The target is an SRPBCC family protein from Dermacoccus. Its site combines a helical stretch, including F113, N117, M120, S121, L124, K127 and K128, with loops that present D32, W57, W58 and T83.

Target sequence: MEFSTTQEIHADLATVWAALGDPQNWVKWMDDLTDVKPENGTTAPGPGARYSASQAWWRFDNQRLTIHDYRPNERLTYSAETTGGGVTFEYTLRQVDERHVAVHFLLRMDSTFAKVNASMSGPLLEKKLNAEAAQLRDYCEAQASTRTA

The starting design is a 70-residue minibinder that meets this site with two helices, two strands and the loop between the strands.

Starting sequence: SLLETLERLMKAAREEIRARKERGDVTPDEVREIMEALIREYGLDPEDFLIKVSKMQDPDGDILVFIFPR

Here is the predicted structure of the unmutated complex.
Amino acid sequence: MEFSTTQEIHADLATVWAALGDPQNWVKWMDDLTDVKPENGTTAPGPGARYSASQAWWRFDNQRLTIHDYRPNERLTYSAETTGGGVTFEYTLRQVDERHVAVHFLLRMDSTFAKVNASMSGPLLEKKLNAEAAQLRDYCEAQASTRTA
Amino acid sequence: SLLETLERLMKAAREEIRARKERGDVTPDEVREIMEALIREYGLDPEDFLIKVSKMQDPDGDILVFIFPR
Repeated sequence: MEFSTTQEIHADLATVWAALGDPQNWVKWMDDLTDVKPENGTTAPGPGARYSASQAWWRFDNQRLTIHDYRPNERLTYSAETTGGGVTFEYTLRQVDERHVAVHFLLRMDSTFAKVNASMSGPLLEKKLNAEAAQLRDYCEAQASTRTA
Repeated sequence: SLLETLERLMKAAREEIRARKERGDVTPDEVREIMEALIREYGLDPEDFLIKVSKMQDPDGDILVFIFPR
């Protein structure tokens, strides 16, 4: 099961990558995320980097995140690990102009129960992905505005 | 089949969650309770599953629910 969307962001590449390329910065723009902590000796983003992440209203159940592919200013692929499978997210950046980046968001669910979860939550997953893309855009465009002063 | 049973269970859960939202807001803990109760009703053991619940910050108060093997 896959969902994707593309968000046009009118900001410089460095601003967009600063928001996306370090999971500890996601709390600044992702509105349901309350904490991201490095784990297993992680000191910087990169392949094999691991994080725990907390949602504000999740019952004690922290997600564990693992970066699989990390290409500065170009791509970040990570998974949220669960027993029996997980969800993979991928952000791919394409610089259109000096102040225009297109970000492709991909969500892929490869778990044993992917069909069951798609039947329950598929349309809401797409809605959530679109909302997160818009949150990133709004954050990055606000950051870029303060830098031009 | 386990997958067919889970699909029927998740459909029933979606209907129950929708009904509760019509009477007022529903919490993630209440959704988890609905899921656990339906798992038992459909002859399964909640201890065999991991239930993930996320409340969206949207005007509709939508709730994402996932089920995974434990």

All structures and outcomes described here are computational predictions, untested by experiment.

## Design 1: D62→V

D62, in the binder's loop, rests on target L124 and forms a salt bridge with target K127. Valine here is expected to reduce affinity, so the starting design remains the current lead. V62 still touches L124, but the bridges from binder D58, D60 and D62 to K127 all disappear, suggesting that this acidic cluster works as a unit.

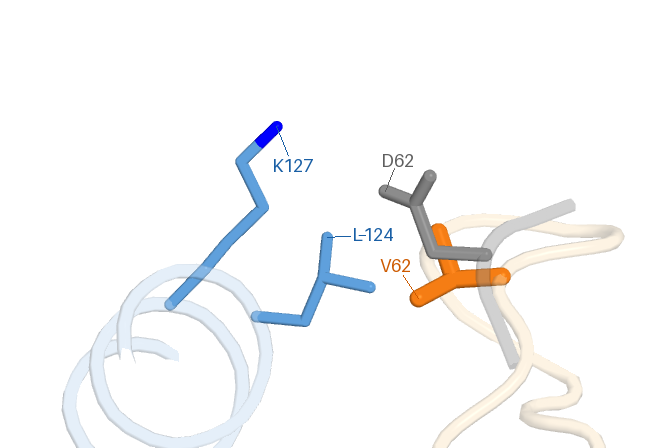
D62→V beside target L124 and K127, with the old side chain gray, the new one orange and target residues blue. Each close-up shows one of several predicted models, with close polar atoms joined by dashes; the text follows the consensus of the predictions, so the two can differ.

## Design 2: L3→P/R14→Y/V53→L

In the binder's first helix, L3 touches target F113, while R14 meets target M120 and the S119 backbone. V53, on the first strand, grazes target W57 and W58. Together the changes are expected to enhance affinity, and this becomes the current lead. Y14 lies against target M120 and L124 and hydrogen-bonds to S121, L53 settles on W57, and P3 makes little contact. Tyrosine plausibly suits a nonpolar patch containing a serine, though its contribution is not isolated.

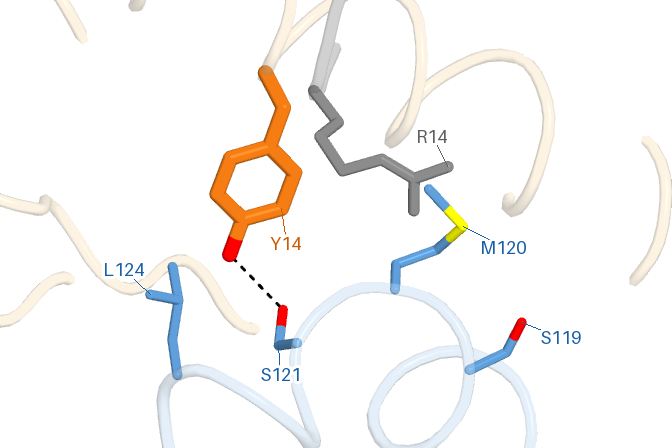
R14→Y with target S119, M120, S121 and L124.

## Design 3: F49→W

F49, on the binder's first strand, sits against target F113. The larger ring is expected to reduce affinity and is not kept. W49 still meets F113, while binder F68 loses target S111 and binder S54 gains target K128. These contacts offer no clear explanation.

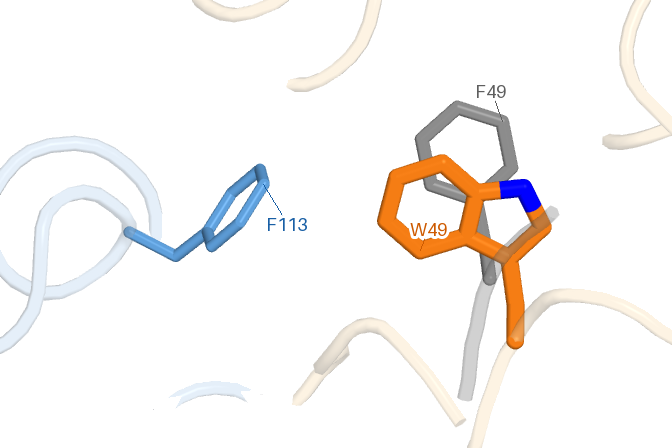
F49→W beside target F113.

## Design 4: L64→P

L64, on the binder's second strand, nestles among target S121, L124, L125 and K128. A large reduction in affinity is expected, and the lead stands. No reliable binding arrangement emerges. Proline lacks both leucine's reach and a backbone NH, so it probably weakens the packing and distorts the strand.

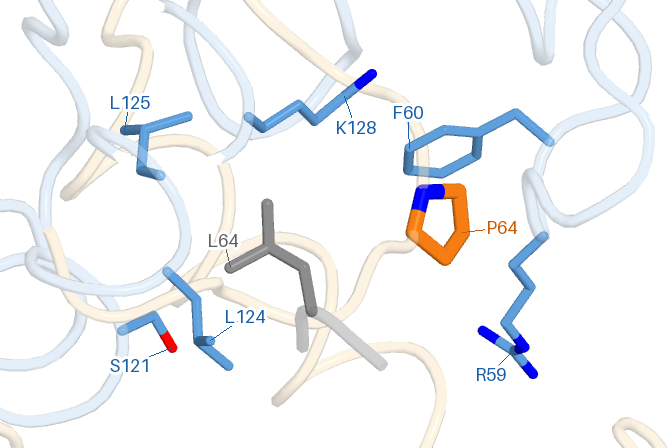
L64→P laid onto the lead's pose, near target S121, L124, L125 and K128.

## Design 5: E7→A/K52→L/S54→H

Binder E7 touches target V116, K52 grazes target Q63, and S54 hydrogen-bonds to target D32. This combination is expected to reduce affinity and is set aside. L52 reaches target W58, and H54 keeps the D32 bond while adding target W57, W58 and K128. However, the binder's first helix loses packing on target V116 and M120, which may outweigh those gains.

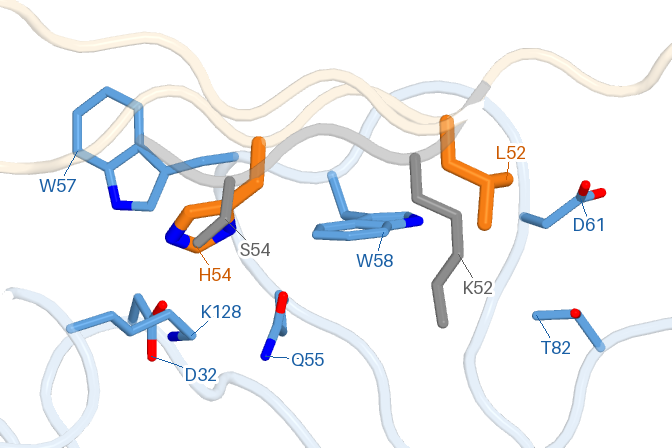
S54→H and K52→L with target residues including D32, W57, W58 and K128.

## Design 6: M10→L/K52→L/M56→F

Binder M10 rests on target M120, K52 skims target Q63, and M56 lies across target L124, K127 and K128. Affinity is expected to fall sharply, leaving the lead in place. The binder cannot be placed with confidence, so no contacts reveal which change is responsible.

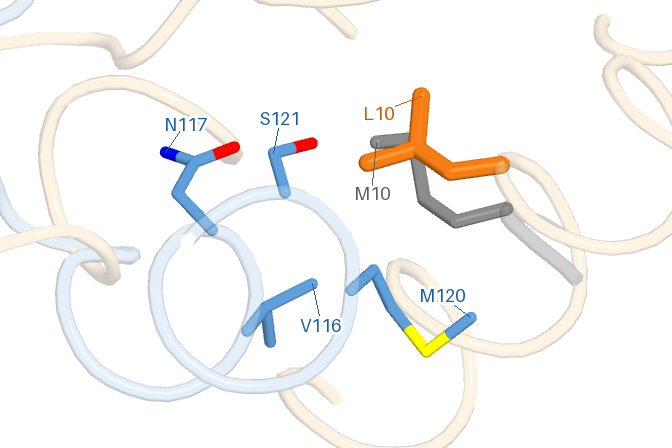
M10→L laid onto the lead's pose, near target V116, N117, M120 and S121.

## Design 7: K52→W/S54→M/V65→Q

On the binder's strands, K52 lightly touches target Q63, S54 bonds to target D32, and V65 makes a backbone hydrogen bond to target S121. These changes are expected to reduce affinity greatly and are dropped. The binding position becomes uncertain. Methionine cannot replace serine's hydroxyl, and the added bulk may crowd the strands.

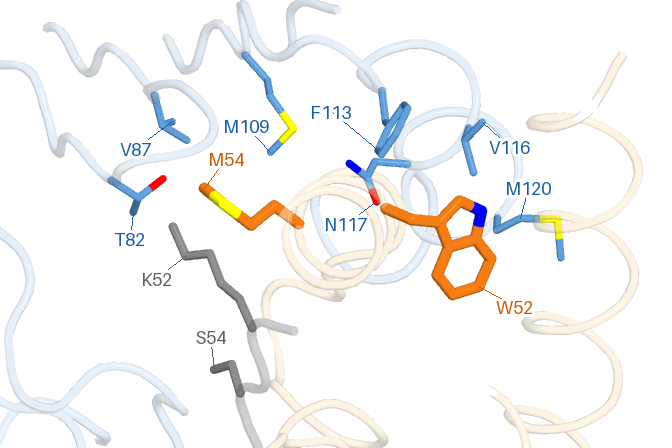
S54→M and K52→W laid onto the lead's pose, with target residues including M109, F113 and N117.

## Design 8: K55→F/M56→Q/F68→N

Binder K55 touches target W57, M56 spans target L124, K127 and K128, and F68 meets target S111. Reduced affinity is expected, so the lead is retained. The binder shifts: F55 has no stable partner, Q56 bonds to W57, and N68 bonds to the backbone of target T83. These polar contacts apparently fail to repay the lost packing at position 56 and the broken bond between binder Y14 and target S121.

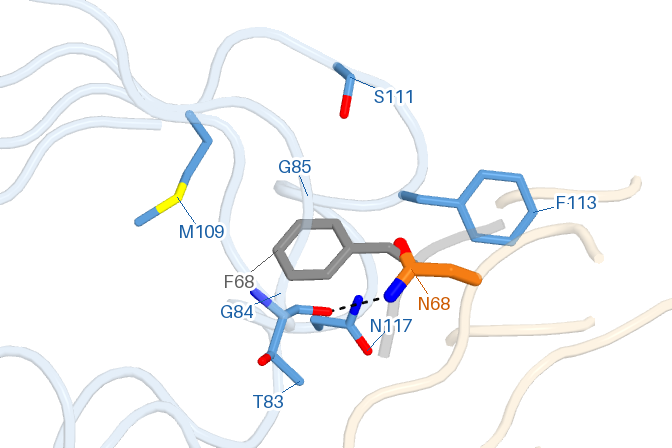
F68→N with target residues including T83, S111 and F113.

## Design 9: E7→A

Binder E7, which lies against target V116, now changes alone. Alanine is expected to reduce affinity and is not adopted. A7 only brushes target V116 and M120, while binder F49 and F68 lose target F113 and S111, respectively. In this setting, the longer side chain may help seat the binder.

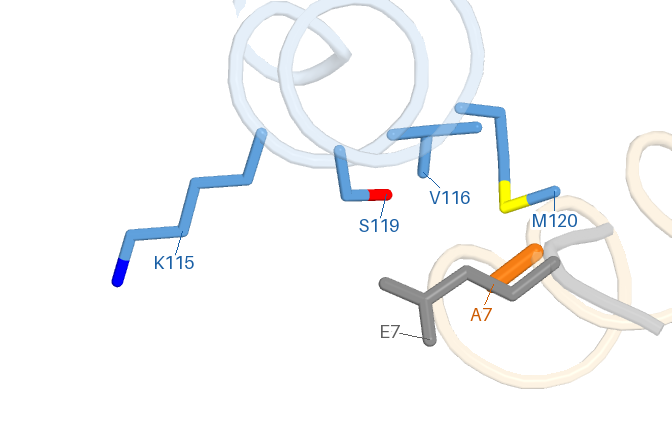
E7→A with target K115, V116, S119 and M120.

## Design 10: L50→V/I51→W/K55→V

Binder L50 and I51 graze target R59, with L50 also near target F60, and K55 touches target W57. The expected result is much lower affinity, and the lead holds. V50 and W51 make only glancing contacts, and V55 retains W57. Binder E7, V31 and F49 lose packing, suggesting that remodelling this strand disturbs the wider fit.

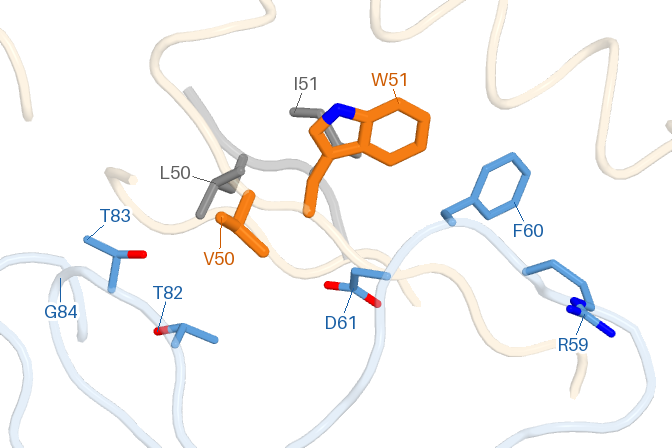
L50→V and I51→W with target residues including R59, F60 and T83.

## Design 11: K52→Y/L64→M/I67→R

Binder K52 barely reaches target Q63, L64 sits among target S121, L124, L125 and K128, and I67 makes a backbone hydrogen bond to target N117. The set is expected to reduce affinity severely and is discarded. No dependable complex is predicted. One possible cause is the cost of burying arginine's charge where the strand closely approaches the target.

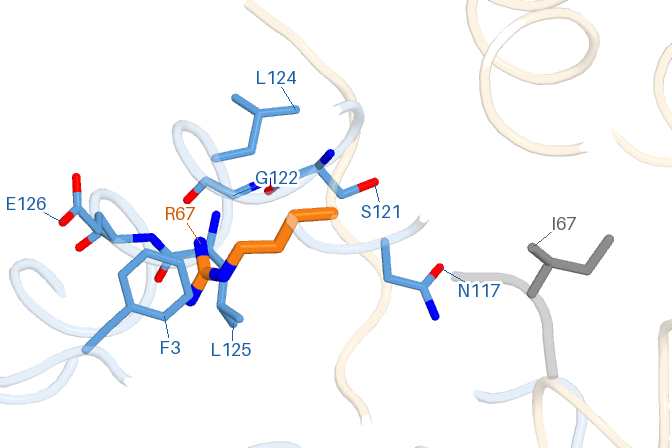
I67→R laid onto the lead's pose, with target residues including N117, S121 and L125.

## Design 12: D62→Y/F68→N/P69→N

Binder D62 pairs with target K127, F68 touches target S111, and P69 meets target G84, T112 and F113. A steep loss of affinity is predicted, so the lead is unchanged. The binder finds no convincing position. Removing a charge partner and two nonpolar rings may loosen both ends of the second strand.

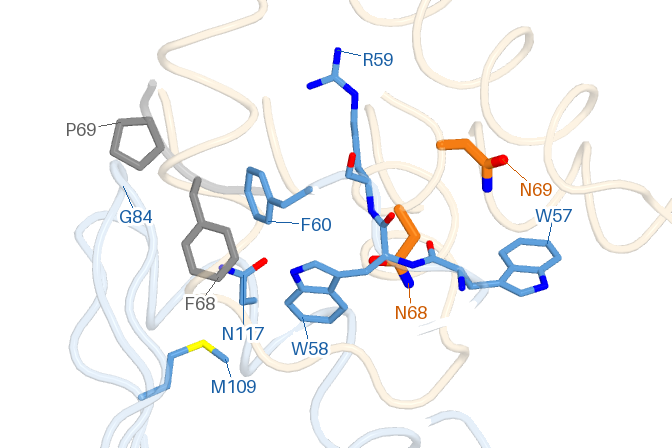
F68→N and P69→N laid onto the lead's pose, with target residues including G84, M109 and N117.

## Design 13: P28→L/S54→H/M56→F

P28, in the binder's second helix, touches target W57. Binder S54 bonds to target D32, and M56 covers target L124, K127 and K128. This design is expected to enhance affinity and becomes the current lead. L28 and F56 keep their predecessors' partners, while H54 preserves the hydrogen bond and presses against D32 and K128. The group probably fills space better without sacrificing that polar link.

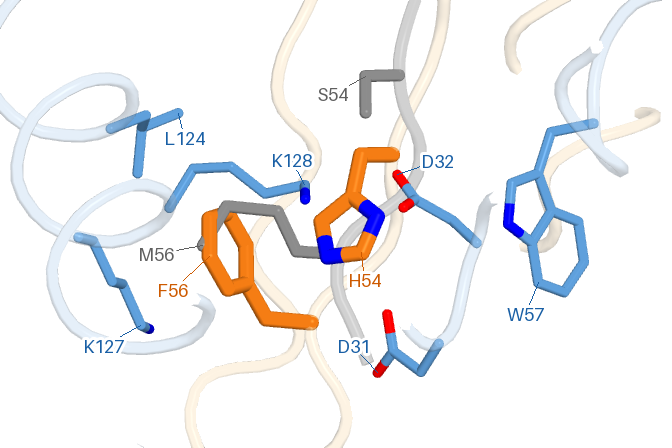
M56→F and S54→H with target residues including D32, L124, K127 and K128.

## Design 14: E7→A/M10→L/K52→L

Binder E7 now touches target M120, M10 meets target N117 and M120, and K52 skims target Q55, D61 and Q63. Enhanced affinity is expected, and all three changes enter the current lead. A7 and L10 retain those contacts, while L52 packs against target W58 and Q63, plausibly a better nonpolar fit. Each change appeared earlier in a less favorable design, so their value seems to depend on the surrounding sequence.

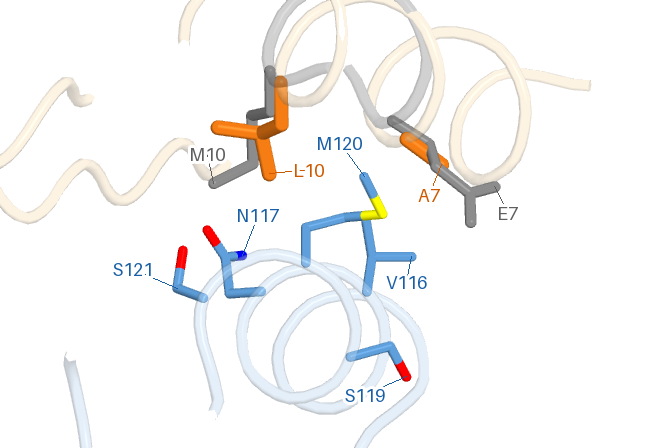
M10→L and E7→A with target residues including V116, N117 and M120.

## Design 15: Y14→A/H54→P/F56→M

Binder Y14 bonds to target S121, H54 bonds to target D32, and F56 rests on target L124, K127 and K128. Replacing them is expected to reduce affinity greatly, and the lead stays. The bound arrangement is unresolved. Alanine and proline cannot supply those side-chain hydrogen bonds, and proline may also deform the first strand.

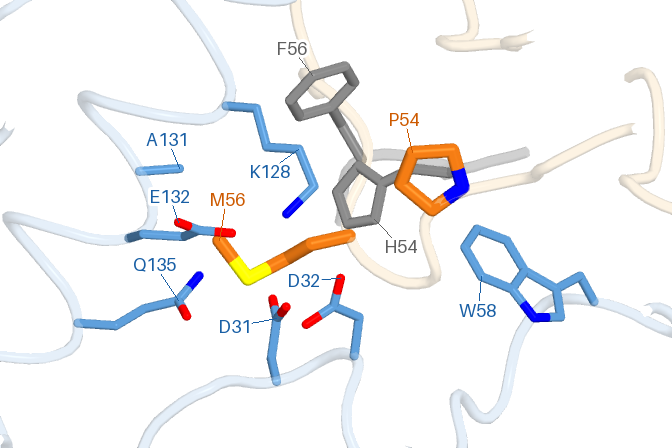
H54→P and F56→M laid onto the lead's pose, with target residues including D32, W58 and K128.

## Design 16: D29→Y/H54→E/Q57→N

Binder D29 forms a salt bridge with target R59, H54 bonds to target D32, and Q57 touches target W57. Affinity is expected to decline, so none of the changes is kept. Y29 loses the bridge, and N57 has no consistent contact. E54 pairs with target K128 but brings negative charge close to D32, which likely offsets the attraction.

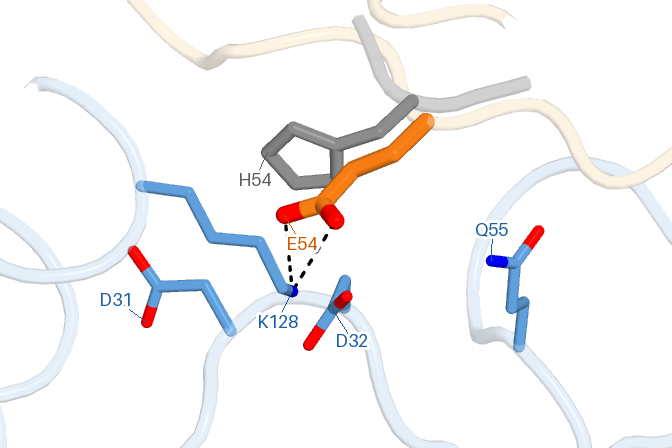
H54→E with target D31, D32, Q55 and K128.

## Design 17: F66→V

F66, on the binder's second strand, contacts target N117 and L125. Valine is expected to enhance affinity, making this the current lead. V66 keeps only N117, while binder I51 gains target W58. Valine favors strand geometry, and its smaller size may let the surfaces settle together more comfortably.

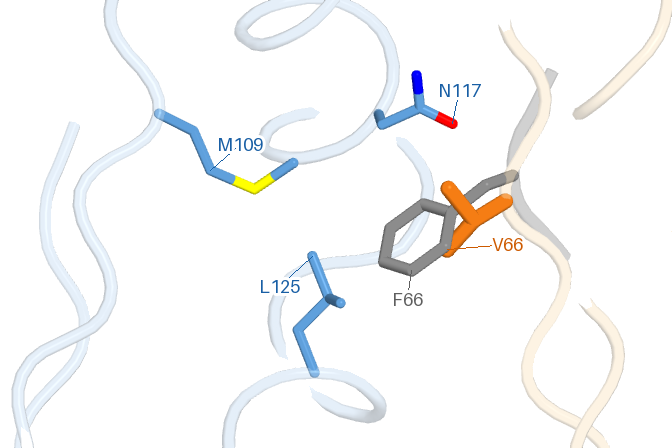
F66→V with target M109, N117 and L125.

## Design 18: P3→E/L50→E/L64→P

Binder P3 touches target T112 and F113, L50 meets target W58 and D61, and L64 fits against target L124, L125 and K128. A large drop in affinity is expected, and the lead is retained. E3 adds target V116, E50 moves to target F60 and T82, and P64 keeps only L124. Proline is the likely culprit, given its effect alone in design 4.

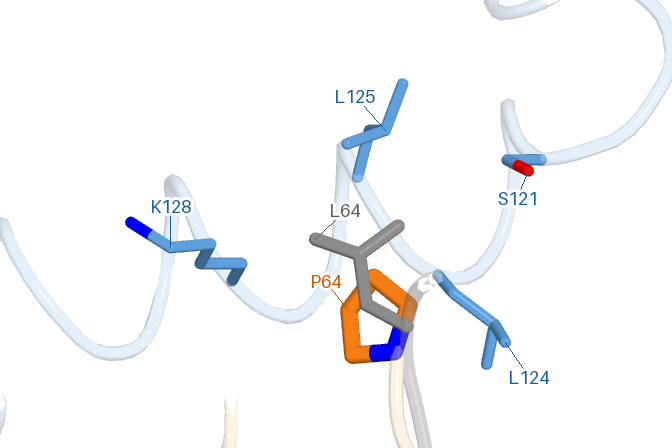
L64→P with target S121, L124, L125 and K128.

## Design 19: Y14→A/F56→M/V66→F

Binder Y14 engages target S121 and L124, F56 covers target L124, K127 and K128, and V66 touches target N117. The changes are expected to reduce affinity sharply and are not kept. A14 loses steady contact, M56 lets go of L124, and binder V65 loses its backbone bond to S121. F66 reaches more of the target, but apparently cannot compensate for the looser hold around S121 and L124.

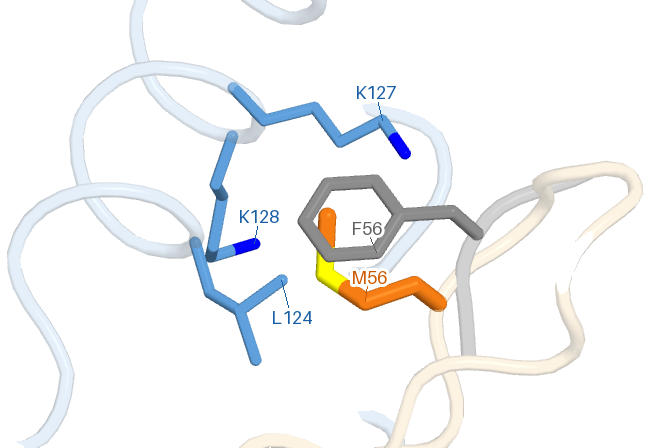
F56→M with target L124, K127 and K128.

## The final design

Design 17 is the best overall, with predicted affinity far above that of the start. It carries L3→P/E7→A/M10→L/R14→Y/P28→L/K52→L/V53→L/S54→H/M56→F/F66→V.

Final sequence: SLPETLARLLKAAYEEIRARKERGDVTLDEVREIMEALIREYGLDPEDFLILLHKFQDPDGDILVVIFPR

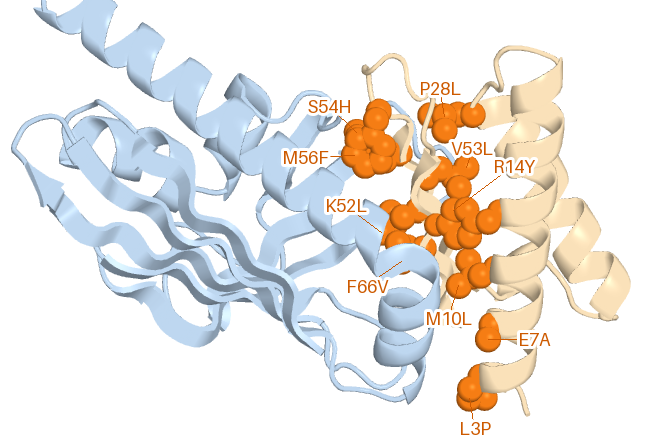
The final complex, with the target pale blue, the binder pale orange and side chains that differ from the start as orange spheres.

## What the target wants

The predictions favor nonpolar coverage of the target's helical stretch. Binder Y14, F56 and L64 surround target L124, binder A7 and L10 meet target M120, and binder P3, L6, F68 and P69 gather around target F113. Leucines at binder positions 28, 50 and 52 cover target W57 and W58. At binder position 66, compact valine is preferred to phenylalanine.

Polar contacts complete the favored interface. Binder Y14 bonds to target S121, binder H54 to target D32, and the backbone at binder V65 and I67 to target S121 and N117. Acidic residues at binder positions 58, 60 and 62 pair with target K127.

The predictions argue against proline at binder position 64, tryptophan at 49 and loss of the charge at 62. Less certainly, because the changes came in groups, they disfavor trimming binder Y14 to alanine, replacing binder F68 with a small polar residue, or placing an acid beside target D32.